Refining a nanobody against a Clostridium CRO repressor-like protein

The target is a CRO repressor-like DNA-binding protein from Clostridium, or possibly one domain of it: MREKRCLTPLGITCKKMMVEKSISQAELAKRVGTSSKYLDLIFHGDRTGKKYILRIIRELGIDSENIKENYSL

The starting nanobody, numbered sequentially along its chain, is: QVQLVETGGGLVQPGGSLRLSCTASGFTFSISYMTWYRQAPGKQRELVAVILPNGRDTNYTDSVRGRFTISRDNTKNMVYLQMNSLKPEDTAVYYCNVLFSTSWGQGTQVTVSS

Modelled complex:
Amino acid sequence: MREKRCLTPLGITCKKMMVEKSISQAELAKRVGTSSKYLDLIFHGDRTGKKYILRIIRELGIDSENIKENYSL
Amino acid sequence: QVQLVETGGGLVQPGGSLRLSCTASGFTFSISYMTWYRQAPGKQRELVAVILPNGRDTNYTDSVRGRFTISRDNTKNMVYLQMNSLKPEDTAVYYCNVLFSTSWGQGTQVTVSS
């Protein structure tokens, strides 16, 4: 029986930011220049995604000052 | 608690080189995506480079590609940025971070000036 894949820490944060910014995975894929399926592979750690990772980070604003406000403990 | 300490900045002439170092703690470094950012006066902080946990896969913003090299040492929990062929446009405070952190170090000032 294949074990169910879990999201990586990258995948969890990216999915969370997509919800907060109201960006669907299909829309993120379009902005980044890849497919929704390939993003899913990246988020679950099945692919490194090095070609797209900088653009993913920029599109989601993970380095944004707004992220700091929303996720302070 | 994520903690990041950047060192290696300084004043250098155009065409010069600097090597920045980052000591990281408070998280599992070996599975983390590590980054360098920079912030020039009056500008927003921008992503410069990323290195994946395997230490081989990297990417760079276009303005530094071919001049800067990000690397990591998972045994020492360190990230580096080798900066060659420096230009005045590279003048900024440089910060390292892990992708999921909102905690920033003090950064290290790089000034490229004739």

All structures and outcomes here are computed predictions, untested by experiment.

The first trial changes Phe100 to Leu in the binder's CDR3, and the variant is predicted to bind about as well as the starting design, our initial reference. Phe rests on the target's Pro9, Leu10 and Thr13, whereas Leu keeps Thr13 and reaches Cys14, Met17, Ile57 and Leu60. Trading one largely nonpolar patch for another seems an even exchange, and Phe stays.

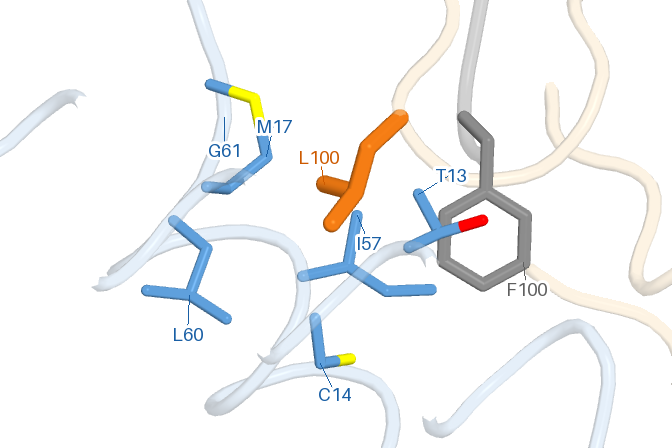
Phe100 to Leu near target Thr13, Met17 and Ile57, with the old side chain gray, the new one orange and target residues blue. Only one of the repeated predictions is pictured each time, with dashes for its possible hydrogen bonds; the discussion ignores those that don't recur across predictions.

Ile31 to Ser, in CDR1, appears to have little effect on predicted binding. Neither side chain touches the target consistently, which may explain the indifference, although the pose does move. The reference is unchanged.

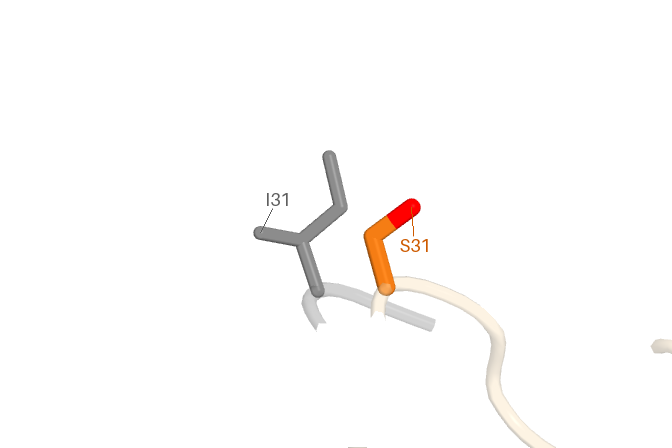
Ile31 to Ser, with no target residue close enough to draw.

With Tyr33 to Asp, also in CDR1, modelled binding drops. The Tyr ring lies against the target's Leu10 and Ile53, while the Asp variant cannot be placed with confidence. A short, charged side chain is probably a poor partner for these hydrocarbons, so Tyr remains.

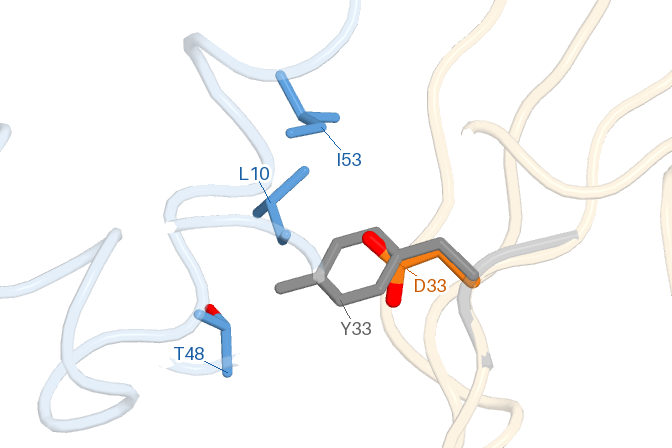
Tyr33 to Asp, overlaid on the earlier pose, with target Leu10, Thr48 and Ile53.

The Tyr33 to His variant is predicted to bind far better. His covers the same target residues, Leu10 and Ile53, so the visible changes lie elsewhere. The binder's Ile31 meets target Pro9, and Phe100 leaves Leu10 for Met17 and Ile57, while binder Tyr37 and Thr102 lose their holds on Asp63 and Ile67. Perhaps a smaller ring preserves the packing while letting the neighboring loops settle. This becomes the reference.

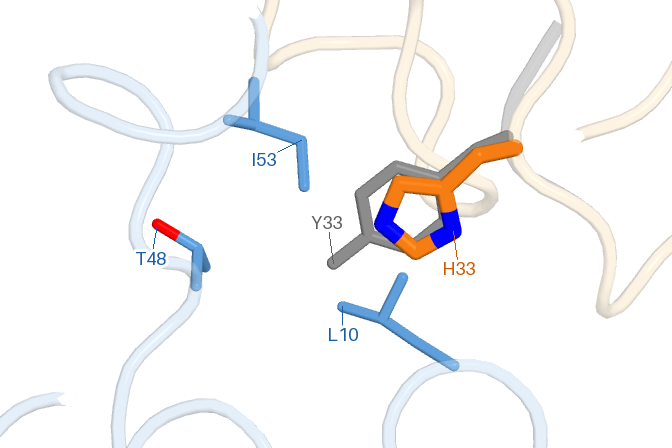
Tyr33 to His with target Leu10, Thr48 and Ile53.

Thr102 to Val, in CDR3, appears to leave predicted binding about where it was. Thr has no stable partner in this reference, and Val finds the target's Ile62, but the hydrogen bond from binder Thr61 to target Arg58 disappears. The changes may offset each other or simply matter little. Thr is retained.

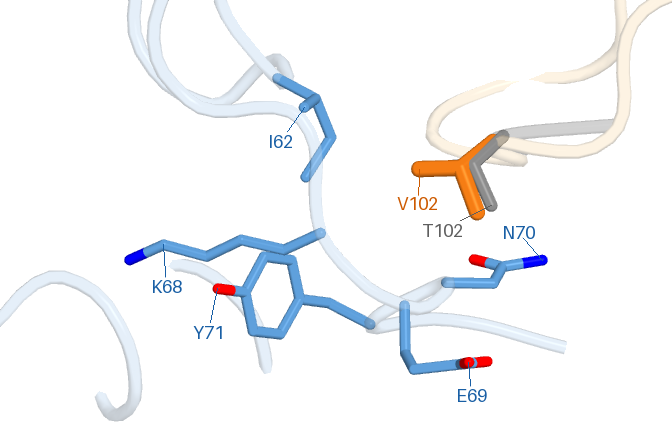
Thr102 to Val with target Ile62, Lys68 and Tyr71.

On changing Phe100 to Met, binding falls in the model. By now the ring sits among the target's Thr13, Cys14, Met17, Ile57, Leu60 and Gly61, whereas Met only grazes Thr13. The binder's Val50 also loses target Ile57. Since Leu was tolerated in the starting design, the trouble is probably the slender, flexible shape of Met more than its lack of a ring. We keep Phe.

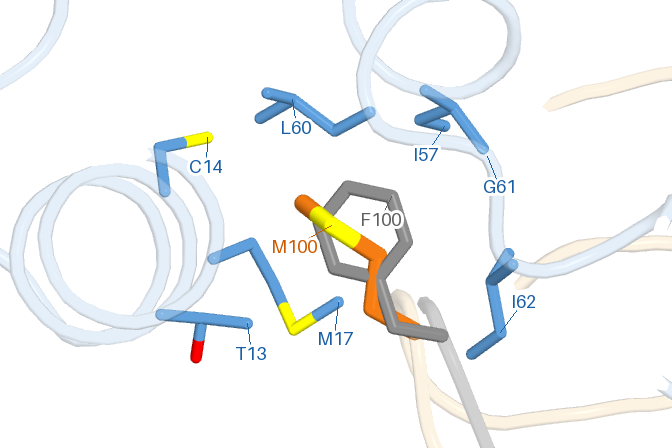
Phe100 to Met with target Thr13, Cys14, Met17, Ile57 and Leu60.

Next door in CDR3, the Leu99 to Ile variant comes out with better predicted binding. Leu touches the target's Leu10 and Ile57, Ile touches only Ile57, and the bond from binder Thr61 to target Arg58 is lost. These contacts do not explain the gain, though branching nearer the backbone might steady the loop. Ile99 joins His33 in the reference.

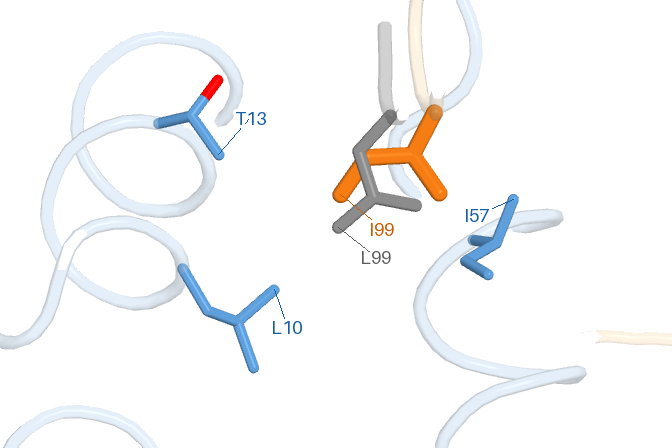
Leu99 to Ile with target Leu10, Thr13 and Ile57.

Val50 to Gly, in CDR2, appears to impair predicted binding severely. Val nestles against Ile53, Leu54 and Ile57, a hydrophobic stretch of target helix, and without it no reliable pose emerges. Removing the side chain presumably leaves a hole in the heart of the interface, and the mutation is dropped.

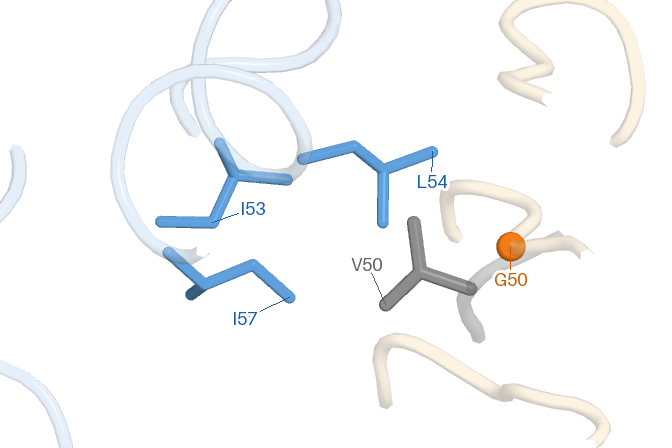
Val50 to Gly with target Ile53, Leu54 and Ile57.

With Phe100 to Val, modelled binding falls sharply. Val gives up the whole pocket around the target's Met17 and Leu60 and rests on Pro9 instead. The binder moves, picking up contacts such as Tyr37 with target Asp63, but its Val50 loses Ile57 and its Asn59 loses a hydrogen bond to the Lys51 backbone. Val is likely too short to anchor the loop, and the reference stands.

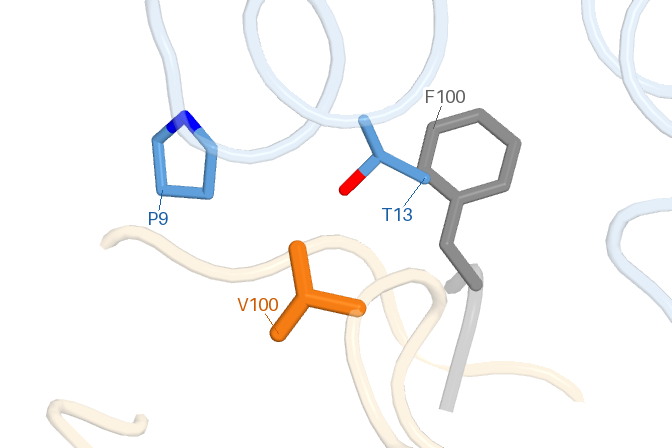
Phe100 to Val with target Pro9 and Thr13, the old binder overlaid on the new pose.

The Phe27 to His variant, in CDR1, is expected to bind worse. Neither residue makes lasting contact with the target, although binder Val50 slips off target Ile53 and binder Thr61 regains Arg58. The cause is unclear, but Phe here often supports the CDR1 fold from within. It stays.

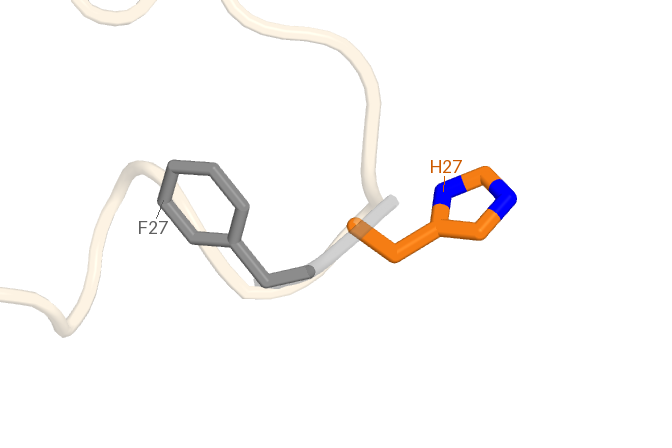
Phe27 to His, with no target residue close enough to draw.

Val50 to Ile appears to weaken predicted binding greatly. Ile still meets the target's Ile53 and Leu54 but misses Ile57, and the pose changes, pulling binder His33 off Ile53 and Phe100 off Met17 and Gly61. One extra carbon seems enough to disturb a snug fit, so Val is kept.

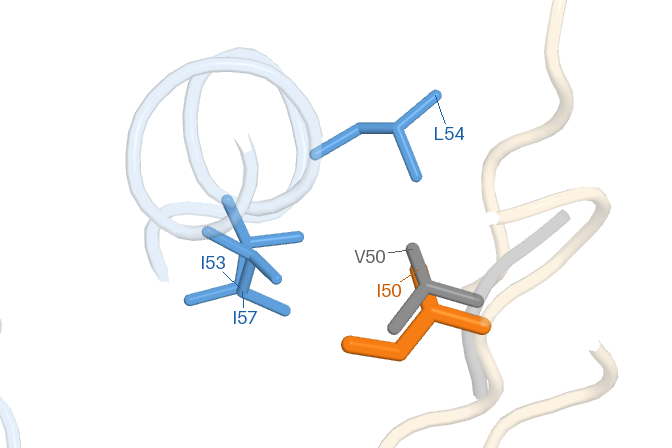
Val50 to Ile with target Ile53, Leu54 and Ile57.

Trying Val50 to Glu sends modelled binding steeply down. Where Val fits against the target's Ile53, Leu54 and Ile57, Glu yields no dependable placement. It is longer, and burying its charge among these side chains should be costly. The reference holds.

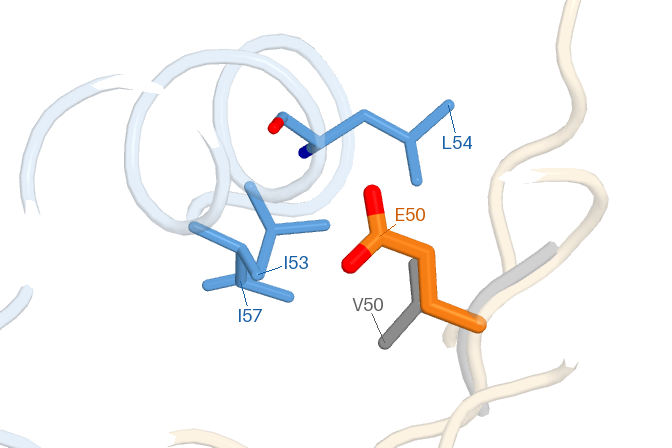
Val50 to Glu, overlaid on the earlier pose, with target Ile53, Leu54 and Ile57.

The Thr35 to Ser variant, in CDR1, is predicted to bind less well. Thr just brushes the target's Ile57, and Ser, lacking the methyl group, makes no persistent contact. Even this light packing may count, and the return of binder Thr61's bond to target Arg58 does not compensate. Thr stays.

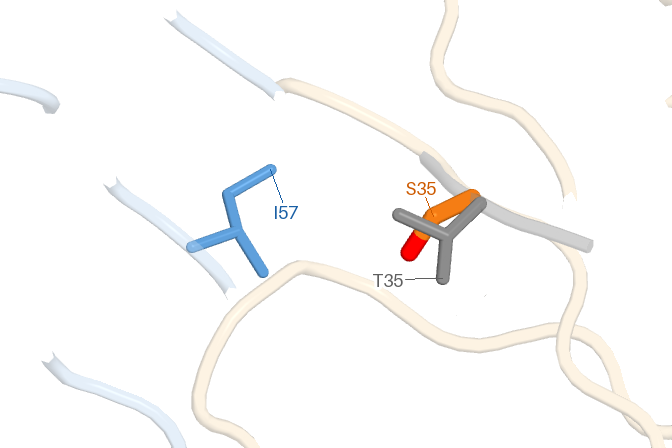
Thr35 to Ser with target Ile57.

Ile99 to Phe appears to do major damage to predicted binding. Ile leans on the target's Ile57, whereas Phe leaves the model unsure how the proteins meet. With both Leu and Ile accommodated here, the ring is probably too bulky, and Ile is retained.

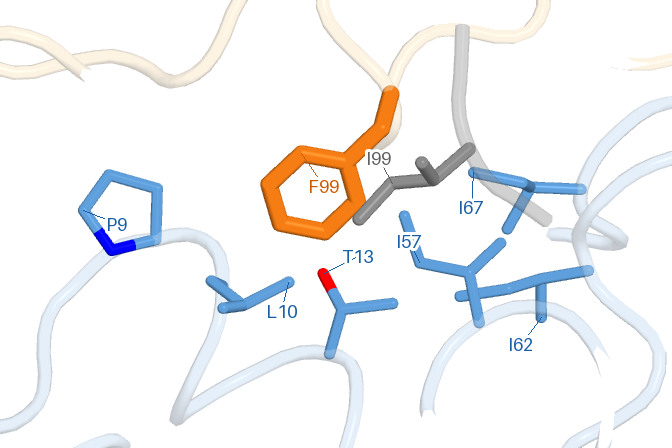
Ile99 to Phe with target Leu10, Thr13, Ile57 and Ile62.

With Asp57 to His, in CDR2, computed binding drops a long way. The binder's Asp forms a salt bridge with the target's Lys50. His lies against Lys50 and Thr48 but cannot supply the negative charge, and binder Asn59 also loses target Leu54. Charge pairing seems worth more here than added packing, so Asp remains.

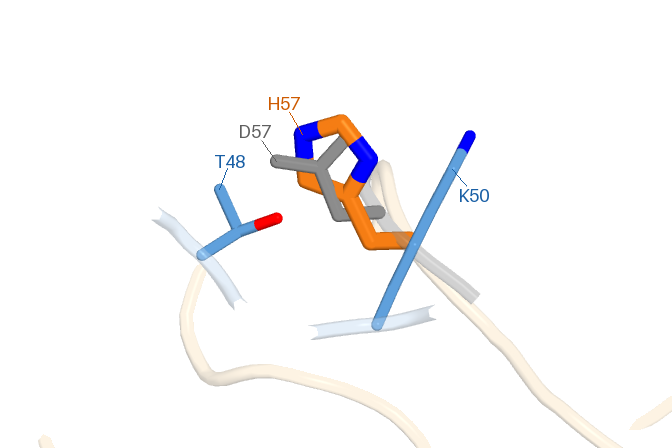
Asp57 to His with target Thr48 and Lys50.

The Ser101 to Ile variant, in CDR3, is predicted to bind much worse. Ser has no regular partner, while Ile reaches the target's Ile62 and the binder repositions. Its His33 loses target Ile53, Val50 loses Ile57, and Asn59 loses the Lys51 backbone. New contacts, including those to target Pro9 and Asp63, apparently cannot repay that disruption, and Ser is kept.

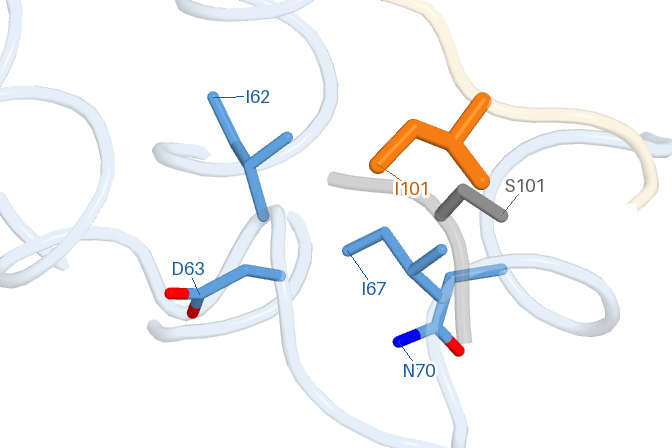
Ser101 to Ile with target Ile62, Asp63, Ile67 and Asn70.

Phe100 to Arg appears to cut predicted binding drastically. Of the ring's partners on the target, Arg keeps only Thr13, and the binder rearranges with the same gains and losses elsewhere as for Val100. A charged tip is presumably unwelcome in this mostly nonpolar pocket. The reference is unchanged.

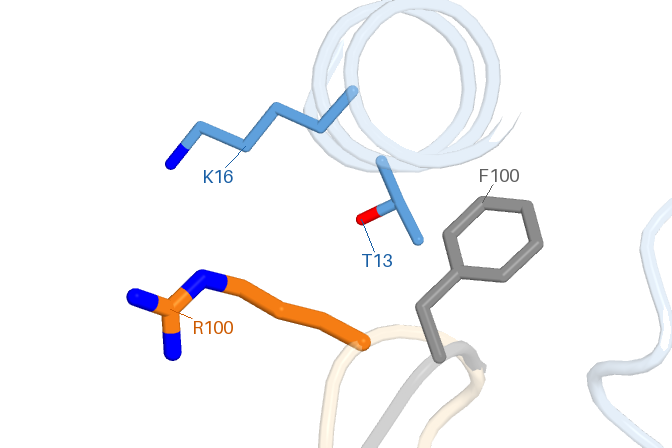
Phe100 to Arg with target Thr13 and Lys16, the old binder overlaid on the new pose.

With Leu52 to Tyr, in CDR2, modelled binding rises. Leu touches only the target's Thr48, whereas Tyr lies against Thr48, Lys50 and Ile53 and hydrogen bonds to the backbone of Thr48 and Lys50. A broad ring with a hydroxyl seems well suited to this junction of loop and helix, even though binder Asn59 gives up its bond to the target's Lys51 backbone. Tyr52 is carried forward.

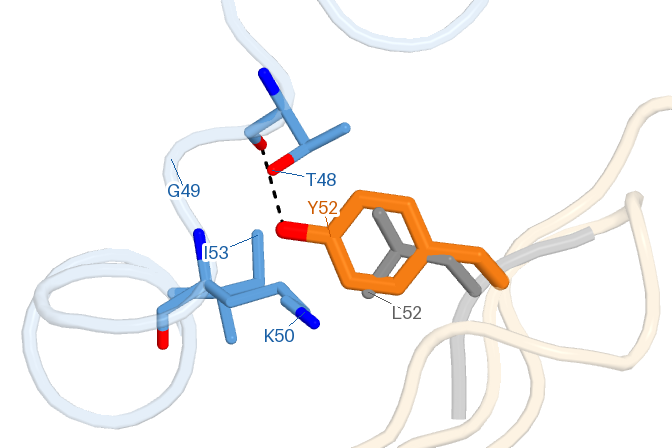
Leu52 to Tyr with target Thr48, Gly49, Lys50 and Ile53.

The best design thus combines Tyr33 to His, Leu99 to Ile and Leu52 to Tyr. It has a confidently modelled interface and is predicted to bind far better than the start. Its sequence is: QVQLVETGGGLVQPGGSLRLSCTASGFTFSISHMTWYRQAPGKQRELVAVIYPNGRDTNYTDSVRGRFTISRDNTKNMVYLQMNSLKPEDTAVYYCNVIFSTSWGQGTQVTVSS

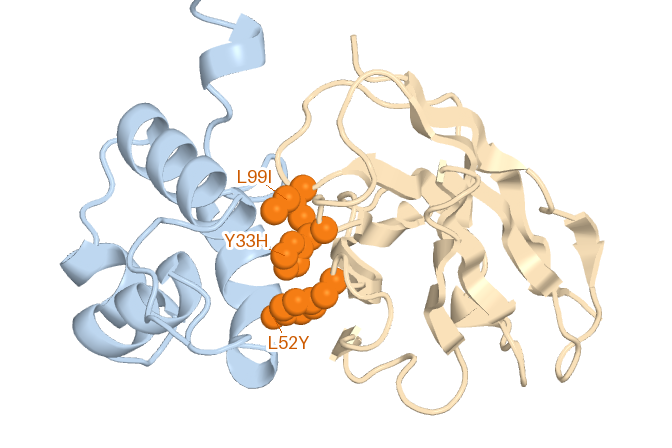
The final complex, with the target pale blue, the binder pale orange and the side chains that differ from the start as orange spheres.

For this target, the predictions favor closely fitted nonpolar side chains along the helix bearing Ile53, Leu54 and Ile57. The binder covers it with Leu47, a Val50 that seems to need exactly its size, and a compact Ile99, with light support from Thr35. Binder position 100 wants a substantial hydrophobic residue, Phe or possibly Leu, for the pocket around target Thr13, Cys14, Met17 and Leu60, and position 33 does best with the small His ring against target Leu10. Around the target's Thr48 and Lys50, the favored chemistry turns polar, with binder Tyr52 and Asn59 bonding to backbone and Asp57 pairing with the lysine.

The predictions argue against charge at binder positions 33, 50 and 100, extra bulk at 50, 99 and 101, shrinking to Gly50, Ser35 or Val100, and replacing Asp57 or the apparently structural Phe27 with His. They give little reason to chase contacts with the target's Arg58, Ile62 or Asp63, least of all at the expense of the central hydrophobic fit.